A protein surface that mixes charged, polar and greasy groups poses a matching problem. A binder must cover the nonpolar parts while replacing the water it strips from the polar ones. The site considered here, on a transcriptional repressor from Dermacoccus, was such a surface: largely helical, with several arginines, a few acids and exposed tyrosine rings. The binder was a 65-residue minibinder. All structures and binding effects below were computed rather than measured, and they may be mistaken.

Target sequence: MLATRGALARPGASGDDGGVGEAKSRVEAAVERLRAAGERLTPGRRAVIEVLDADSRHLDAEAIATAVADLEPGVHRATIYRSLQALVDKGIVRHTHVPGGATIYHLASLEQLCAAGDDAAEDAHSGHAGHGHAHLQCVRCERFTDVAVEEFTPLVARIRELTGFSVDAQHAALLGVCAECAARKADEDDV

Starting binder: SREEIIKKIISAVEKKLKENPGLSPDEKIILFIEIFKLIVGDDDDDEFMEFFNKAFDVFWERFLQ

Predicted structure:
Amino acid sequence: MLATRGALARPGASGDDGGVGEAKSRVEAAVERLRAAGERLTPGRRAVIEVLDADSRHLDAEAIATAVADLEPGVHRATIYRSLQALVDKGIVRHTHVPGGATIYHLASLEQLCAAGDDAAEDAHSGHAGHGHAHLQCVRCERFTDVAVEEFTPLVARIRELTGFSVDAQHAALLGVCAECAARKADEDDV
Amino acid sequence: SREEIIKKIISAVEKKLKENPGLSPDEKIILFIEIFKLIVGDDDDDEFMEFFNKAFDVFWERFLQ
Repeated sequence: MLATRGALARPGASGDDGGVGEAKSRVEAAVERLRAAGERLTPGRRAVIEVLDADSRHLDAEAIATAVADLEPGVHRATIYRSLQALVDKGIVRHTHVPGGATIYHLASLEQLCAAGDDAAEDAHSGHAGHGHAHLQCVRCERFTDVAVEEFTPLVARIRELTGFSVDAQHAALLGVCAECAARKADEDDV
Repeated sequence: SREEIIKKIISAVEKKLKENPGLSPDEKIILFIEIFKLIVGDDDDDEFMEFFNKAFDVFWERFLQ
């Protein structure tokens, strides 16, 4: 009887049931996307992907290097940074510049990894003054596009409802590909 | 030689850092990687990675220590 209650203290029922479609893990999707881009899965690249998947929080490069050293002790620090840059270039890892701080990194979502994505990040271009803005940063040209913070209001409220987290949209940056770079990339890929 | 190539890379990094004061440590690392790719190229074999690691260690001691 204890095993039934102990096991049903819900270790299997509590954890990651949000991802009921476990047919493809985030790690598997990241590896598939890396290989589809013509890149090899090196021990450093795998270790970075696994570290970022295991911790959904944003990590700076030093935290990643420390965790990778535990996972793959033979991987040189320089290789970790090179692996990280390669994964960023392919959109598998995303980054955000923290004002006054280090760049922080996270693994792209399963949806982003599977979308292979030139999503038309069509936005209304925004010139709103007098209110706070969130930032969109193009990962290709690094230019920022400002979005009025009230465009995030439904999202902020939803996240607070689901998690209790109070997103500060005025200090948020979202990473993506601007319309100009998306159009230029498509032309280069077709050539 | 490898040492001459490393000196060329380090000089190029130093020049860019003088032109762009205030880069964060991770921005300096990205800069090094980009300059290394420009001068040496990009590869994944063991000899290439050994050379990259050696150059990175020189860069790290010079600019990030």

The binder met the target through its second and third helices and the loop between them. Each round tested a swap against the baseline, the best design up to that point.

## Round 1: Asp26Glu

Asp26, in the binder's second helix, lay against target Thr103 and hydrogen-bonded to it. The predicted result of Asp26Glu was no net effect on binding. The longer acid reached target Ala61 and hydrogen-bonded to target Tyr105, apparently trading one set of contacts for another of similar worth. The baseline stayed as it was.

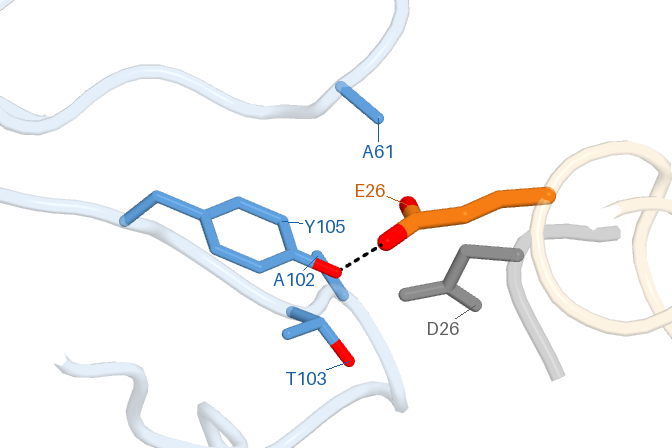
Asp26Glu, with the old side chain in gray, the new one in orange, and target Ala61, Ala102, Thr103 and Tyr105 in blue. In every panel, a dashed line is a polar contact in that particular model; only those that persist from model to model count as bonds in the text.

## Round 2: Ile30Phe

Binder Ile30, a turn further along, rested against target Gln85. Carrying Ile30Phe, the modelled complex appeared far more stable than the baseline. The ring touched target Tyr81 and Leu84 as well as Gln85, and probably covered nonpolar surface that isoleucine could not reach. Binder Glu34 also gained a hydrogen bond to Gln85, though it came near the like charge of target Asp89. This design became the baseline.

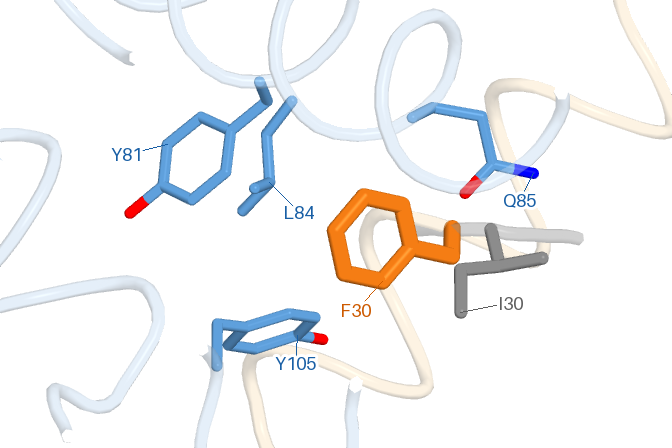
Ile30Phe beside target Tyr81, Leu84, Gln85 and Tyr105.

## Round 3: Phe56Tyr

In the binder's third helix, Phe56 contacted target Arg77, Ala78 and Tyr81. The computed outcome of Phe56Tyr was a loss of binding. Tyrosine kept Ala78 and reached target His76 but left the other two, while binder Trp60 lost Arg77. Binder Asp26 gained contact with target Ala61 and a hydrogen bond to Tyr81. The added hydroxyl made no hydrogen bond to the target and may have displaced the ring. Phenylalanine stayed.

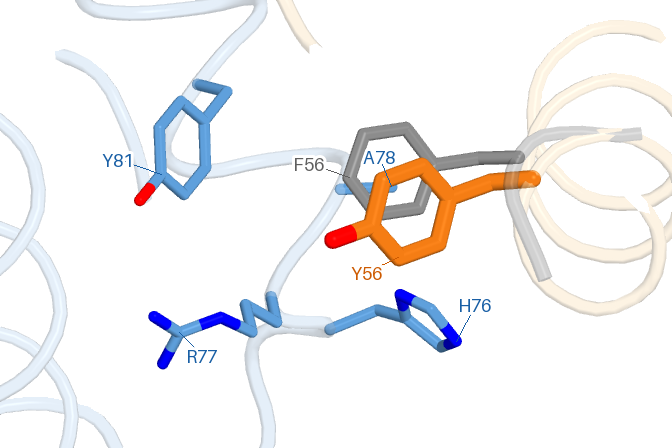
Phe56Tyr with target His76, Arg77, Ala78 and Tyr81.

## Round 4: Phe52Leu

Binder Phe52, also in the third helix, sat against target Ala78 and Arg82. For Phe52Leu, the prediction was better binding. Leucine kept both partners. Elsewhere in the binder, Asp26 gained contact with target Ala61 and a hydrogen bond to target Tyr81, Asn53 hydrogen-bonded to target His76, and Phe56 let go of Tyr81. The smaller side chain may have let the helices settle more comfortably. The swap joined the baseline.

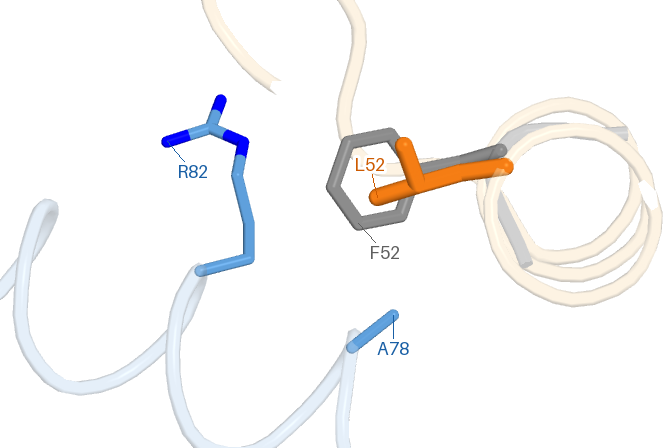
Phe52Leu next to target Ala78 and Arg82.

## Round 5: Glu34Ser

Glu34, in the binder's second helix, hydrogen-bonded to target Gln85. The binder was changed by Glu34Ser, and a large impairment of binding was predicted. Serine only grazed Gln85, probably being too short to keep the bond. Binder Met49 also lost contact with target Arg82, and binder Asn53 its hydrogen bond to target Thr79. The swap was dropped.

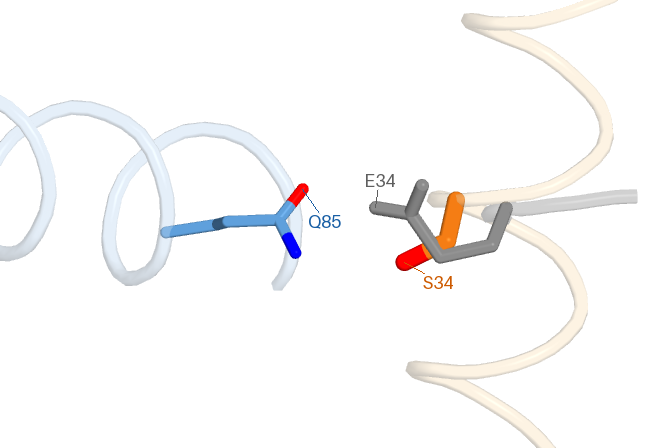
Glu34Ser and target Gln85.

## Round 6: Glu34Arg

Glu34Arg put a long, positive side chain in place of the binder's acid at target Gln85. With it, the modelled complex appeared far less stable than the baseline. Arginine scarcely met Gln85. Binder Phe56 regained target Tyr81, but binder Asp26, Lys37 and Met49 lost their links to target Tyr81, Gln85 and Arg82, respectively. Length alone seemed insufficient, perhaps because arginine cannot accept a hydrogen bond as a carboxylate does. Glutamate remained.

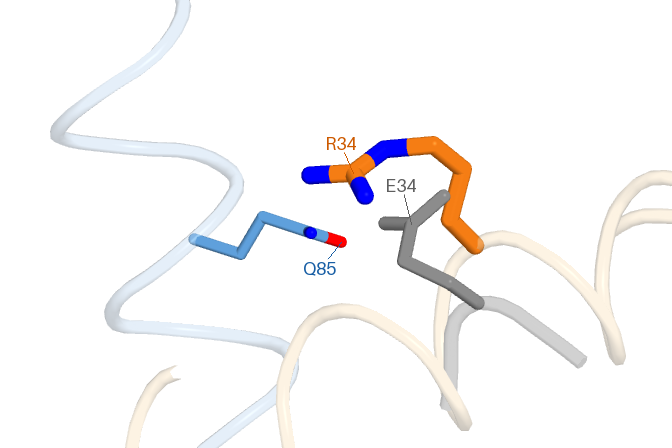
Glu34Arg and target Gln85.

## Round 7: Ile29Lys

Ile29, in the binder's second helix, leaned on target Tyr81. The expected outcome of Ile29Lys was a large loss of binding. Lysine still touched Tyr81 and hydrogen-bonded to it, and binder Phe56 regained that ring, but binder Asp26 lost its own bond there and binder Met49 left target Arg82. The new bond probably did not repay the cost of putting a charge where a branched hydrocarbon had fitted. The baseline was kept.

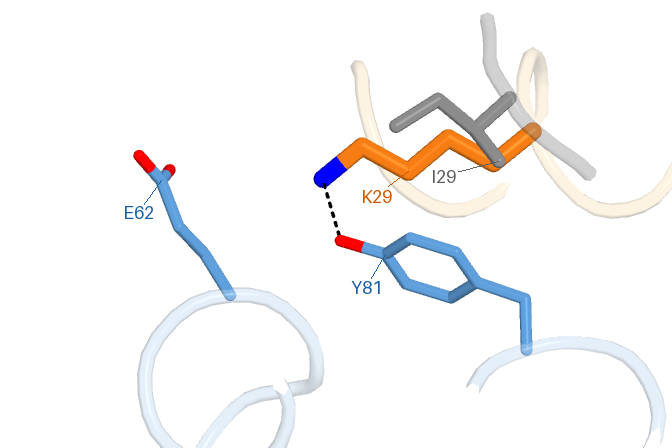
Ile29Lys with target Glu62 and Tyr81.

## Round 8: Ile29Val

Ile29Val removed one carbon from the same binder side chain against target Tyr81. The computed verdict was worse binding. Valine still touched the ring, while binder Asn53 lost its hydrogen bond to target Thr79. Taken with the larger loss for lysine, this suggested that the position needed both nonpolar character and enough bulk. Isoleucine stayed.

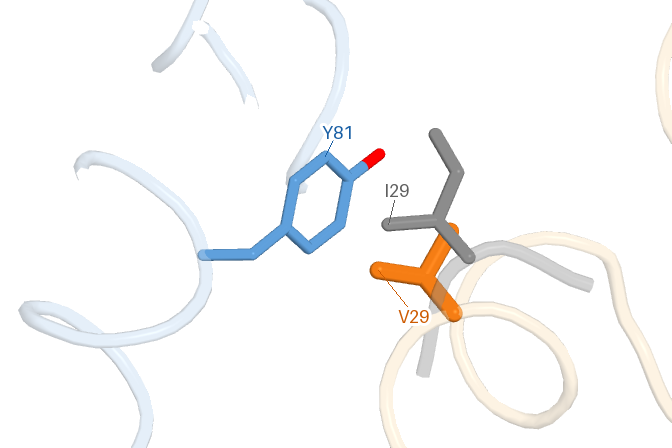
Ile29Val against target Tyr81.

## Round 9: Asp44Tyr

In this baseline, Asp44 of the binder's loop formed a salt bridge with target Arg45 and lay near the like-charged target Glu39. Following Asp44Tyr, binding was predicted to be impaired. Tyrosine hydrogen-bonded to Arg45 and lay against both it and target Arg82. However, binder Asp26, Met49 and Asn53 lost their links to target Tyr81, Arg82 and Thr79, respectively. A neutral ring apparently could not fully replace the charge pairing, and the swap was set aside.

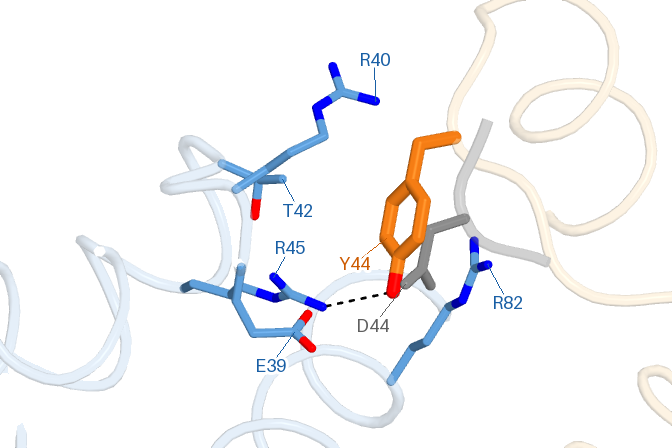
Asp44Tyr among target Glu39, Arg40, Thr42, Arg45 and Arg82.

## Round 10: Asp57Gly

Asp57, in the binder's third helix, hydrogen-bonded to target His76. Carrying Asp57Gly, the complex appeared far less stable in the prediction. Glycine made no lasting contact, binder Asn53 lost its hydrogen bonds to target His76 and Thr79, and binder Met49 left target Arg82. The acid may have anchored a small polar network, although glycine's tendency to loosen helices could also have contributed. Aspartate was retained.

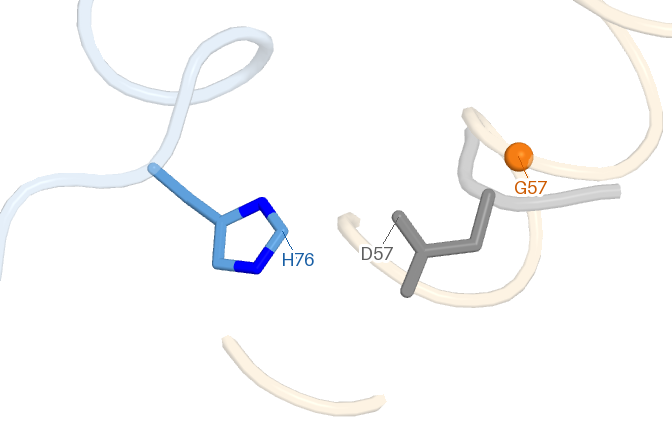
Asp57Gly and target His76.

## Round 11: Glu34Tyr

Glu34Tyr offered a ring and a hydroxyl where the binder's glutamate had bonded to target Gln85. The predicted outcome was a large loss of binding. Tyrosine found no stable partner on the target, suggesting that its rigid ring could not place the hydroxyl where the carboxylate had been. The baseline did not change.

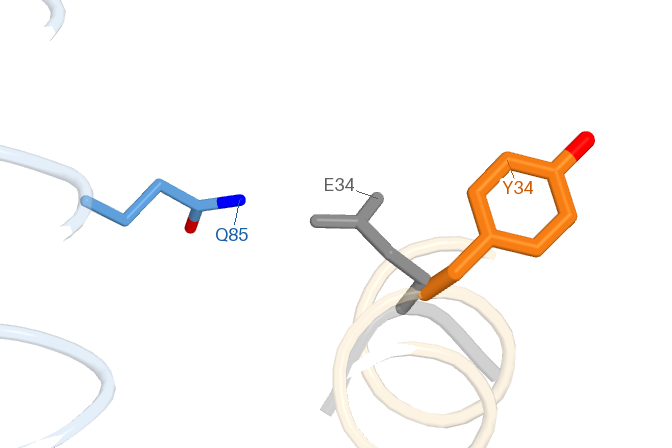
Glu34Tyr and target Gln85.

## Round 12: Asp44Gly

Asp44Gly removed the binder side chain that paired with target Arg45 and sat near target Glu39. The prediction was far worse binding. Glycine merely brushed target Arg82. Any relief of repulsion from Glu39 seemed outweighed by the lost salt bridge, and unlike tyrosine, glycine offered nothing in exchange. Aspartate stayed.

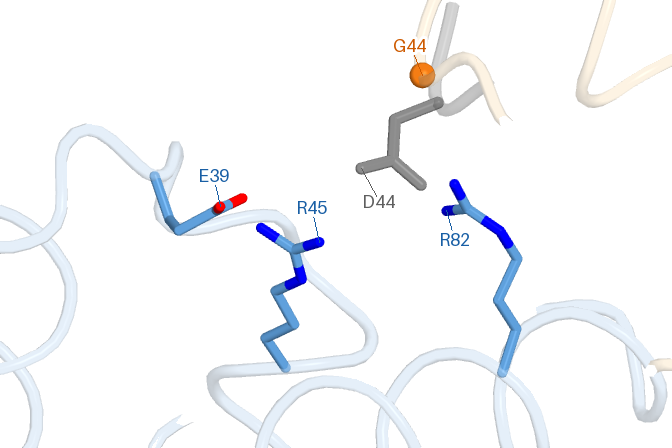
Asp44Gly with target Glu39, Arg45 and Arg82.

## Round 13: Glu34Val

The binder was next changed by Glu34Val, a small nonpolar replacement for the partner of target Gln85. What followed in the model was impaired binding. Valine hardly reached Gln85, and binder Lys37 lost its hydrogen bond to that residue too. Every replacement tried here had forfeited glutamate's bond, the likely common cause, but the contacts did not explain why valine cost less. Glutamate was kept.

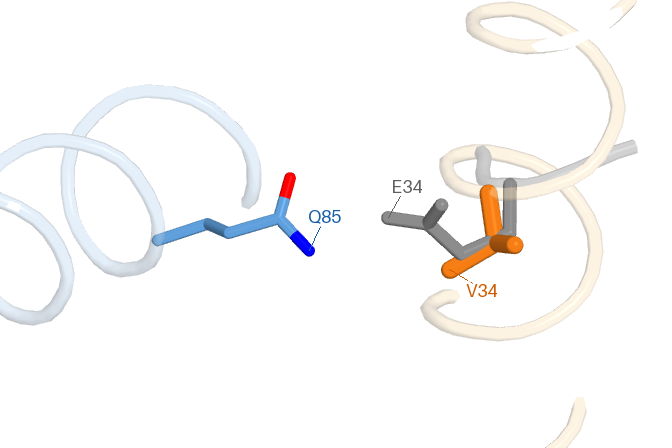
Glu34Val and target Gln85.

## Round 14: Asp42Gly

Asp42, in the binder's loop, formed a salt bridge with target Arg82. With Asp42Gly, the modelled complex appeared more stable than the baseline. Glycine had no persistent target contact, but binder Lys37 and Asp44 now lay against Arg82, and Asp44 formed a salt bridge with it. A more flexible loop with one fewer crowded negative charge may have positioned the neighboring acid better. This design became the baseline.

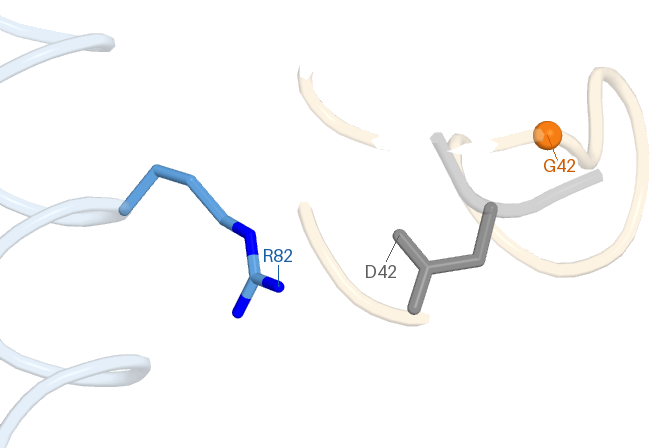
Asp42Gly and target Arg82.

## Round 15: Asp44Pro

Binder Asp44 now formed salt bridges with both target Arg45 and Arg82, and lay against the latter. The computed outcome of Asp44Pro was a large loss of binding. Proline kept the contact with Arg82 but neither salt bridge. Binder Phe30 picked up target Gln85, while binder Asp26 moved away from target Asp60 and Glu62 and lost a hydrogen bond to the Glu62 backbone. As with tyrosine and glycine, the missing charge was the likely cause, perhaps compounded by proline's rigidity. The swap was discarded.

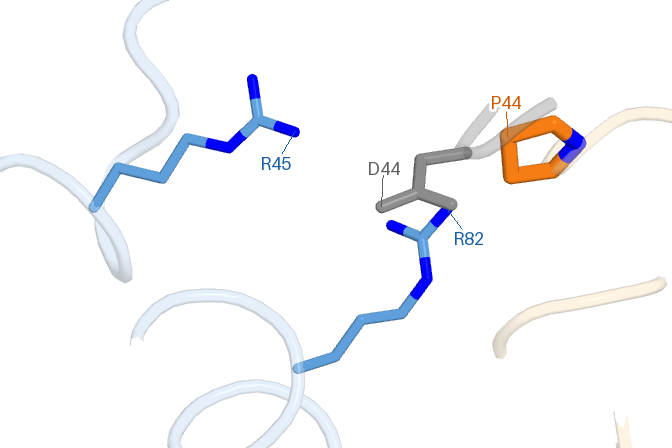
Asp44Pro with target Arg45 and Arg82.

## Round 16: Leu52Asp

Binder Leu52 rested on target Ala78 and Arg82. For Leu52Asp, the predicted verdict was far worse binding. Aspartate formed a salt bridge with Arg82 but lost Ala78. Binder Asp26 shifted from target Ala61 and Glu62 to a hydrogen bond with target Tyr105, and binder Phe30 gained target Leu84 and Gln85. Both phenylalanine and leucine had covered Ala78, so the salt bridge probably could not pay for burying an acid in a nonpolar spot. Leucine stayed.

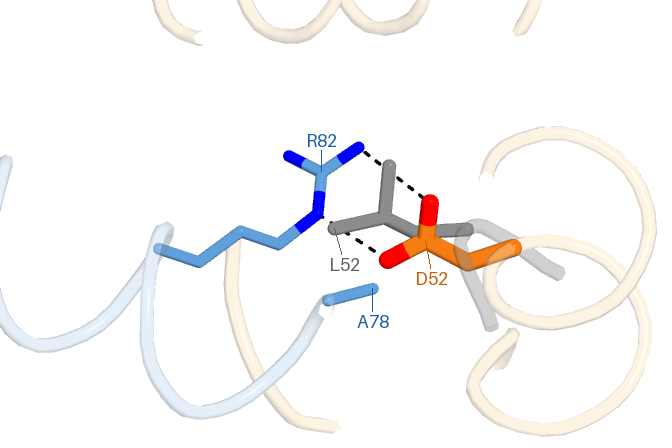
Leu52Asp beside target Ala78 and Arg82.

## What the target wants

The best design overall carried Ile30Phe + Phe52Leu + Asp42Gly. It was predicted to bind far better than the starting design, with a confidently modelled interface.

Final binder: SREEIIKKIISAVEKKLKENPGLSPDEKIFLFIEIFKLIVGGDDDDEFMEFLNKAFDVFWERFLQ

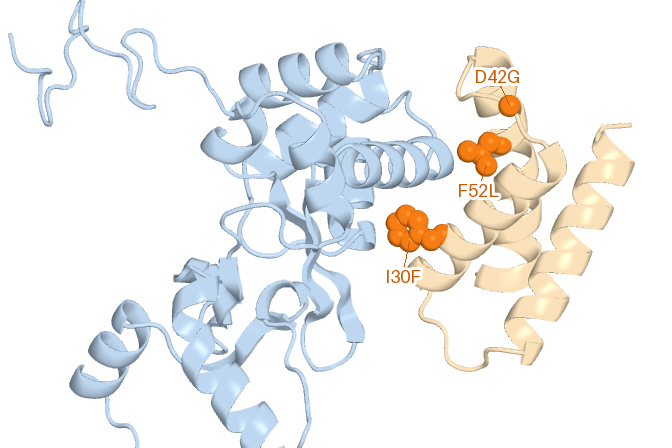
The final complex, with the target in pale blue, the binder in pale orange, and the side chains that differ from the start as orange spheres.

The predictions favored a nonpolar center fitted to the target helix bearing Ala78, Tyr81 and Arg82. On the binder, that meant isoleucine at 29 and phenylalanine at 30 against Tyr81, with leucine at 52 and phenylalanine at 56 over Ala78. Binder Ile33, Met49 and Trp60 extended this surface but were not varied.

Around that center, the predictions favored well-placed acids on the binder: Glu34 for target Gln85, Asp44 for target Arg45 and Arg82, and Asp57, alongside Asn53, for target His76. Binder position 26 tolerated either acid, and position 42 did better with glycine.

They disfavored replacing the acids at binder positions 34, 44 and 57, shrinking Ile29, adding a hydroxyl to Phe56, or placing a charge at 29 or 52. Even beside the target's arginines, a salt bridge was expected to help only where it suited the surrounding fit.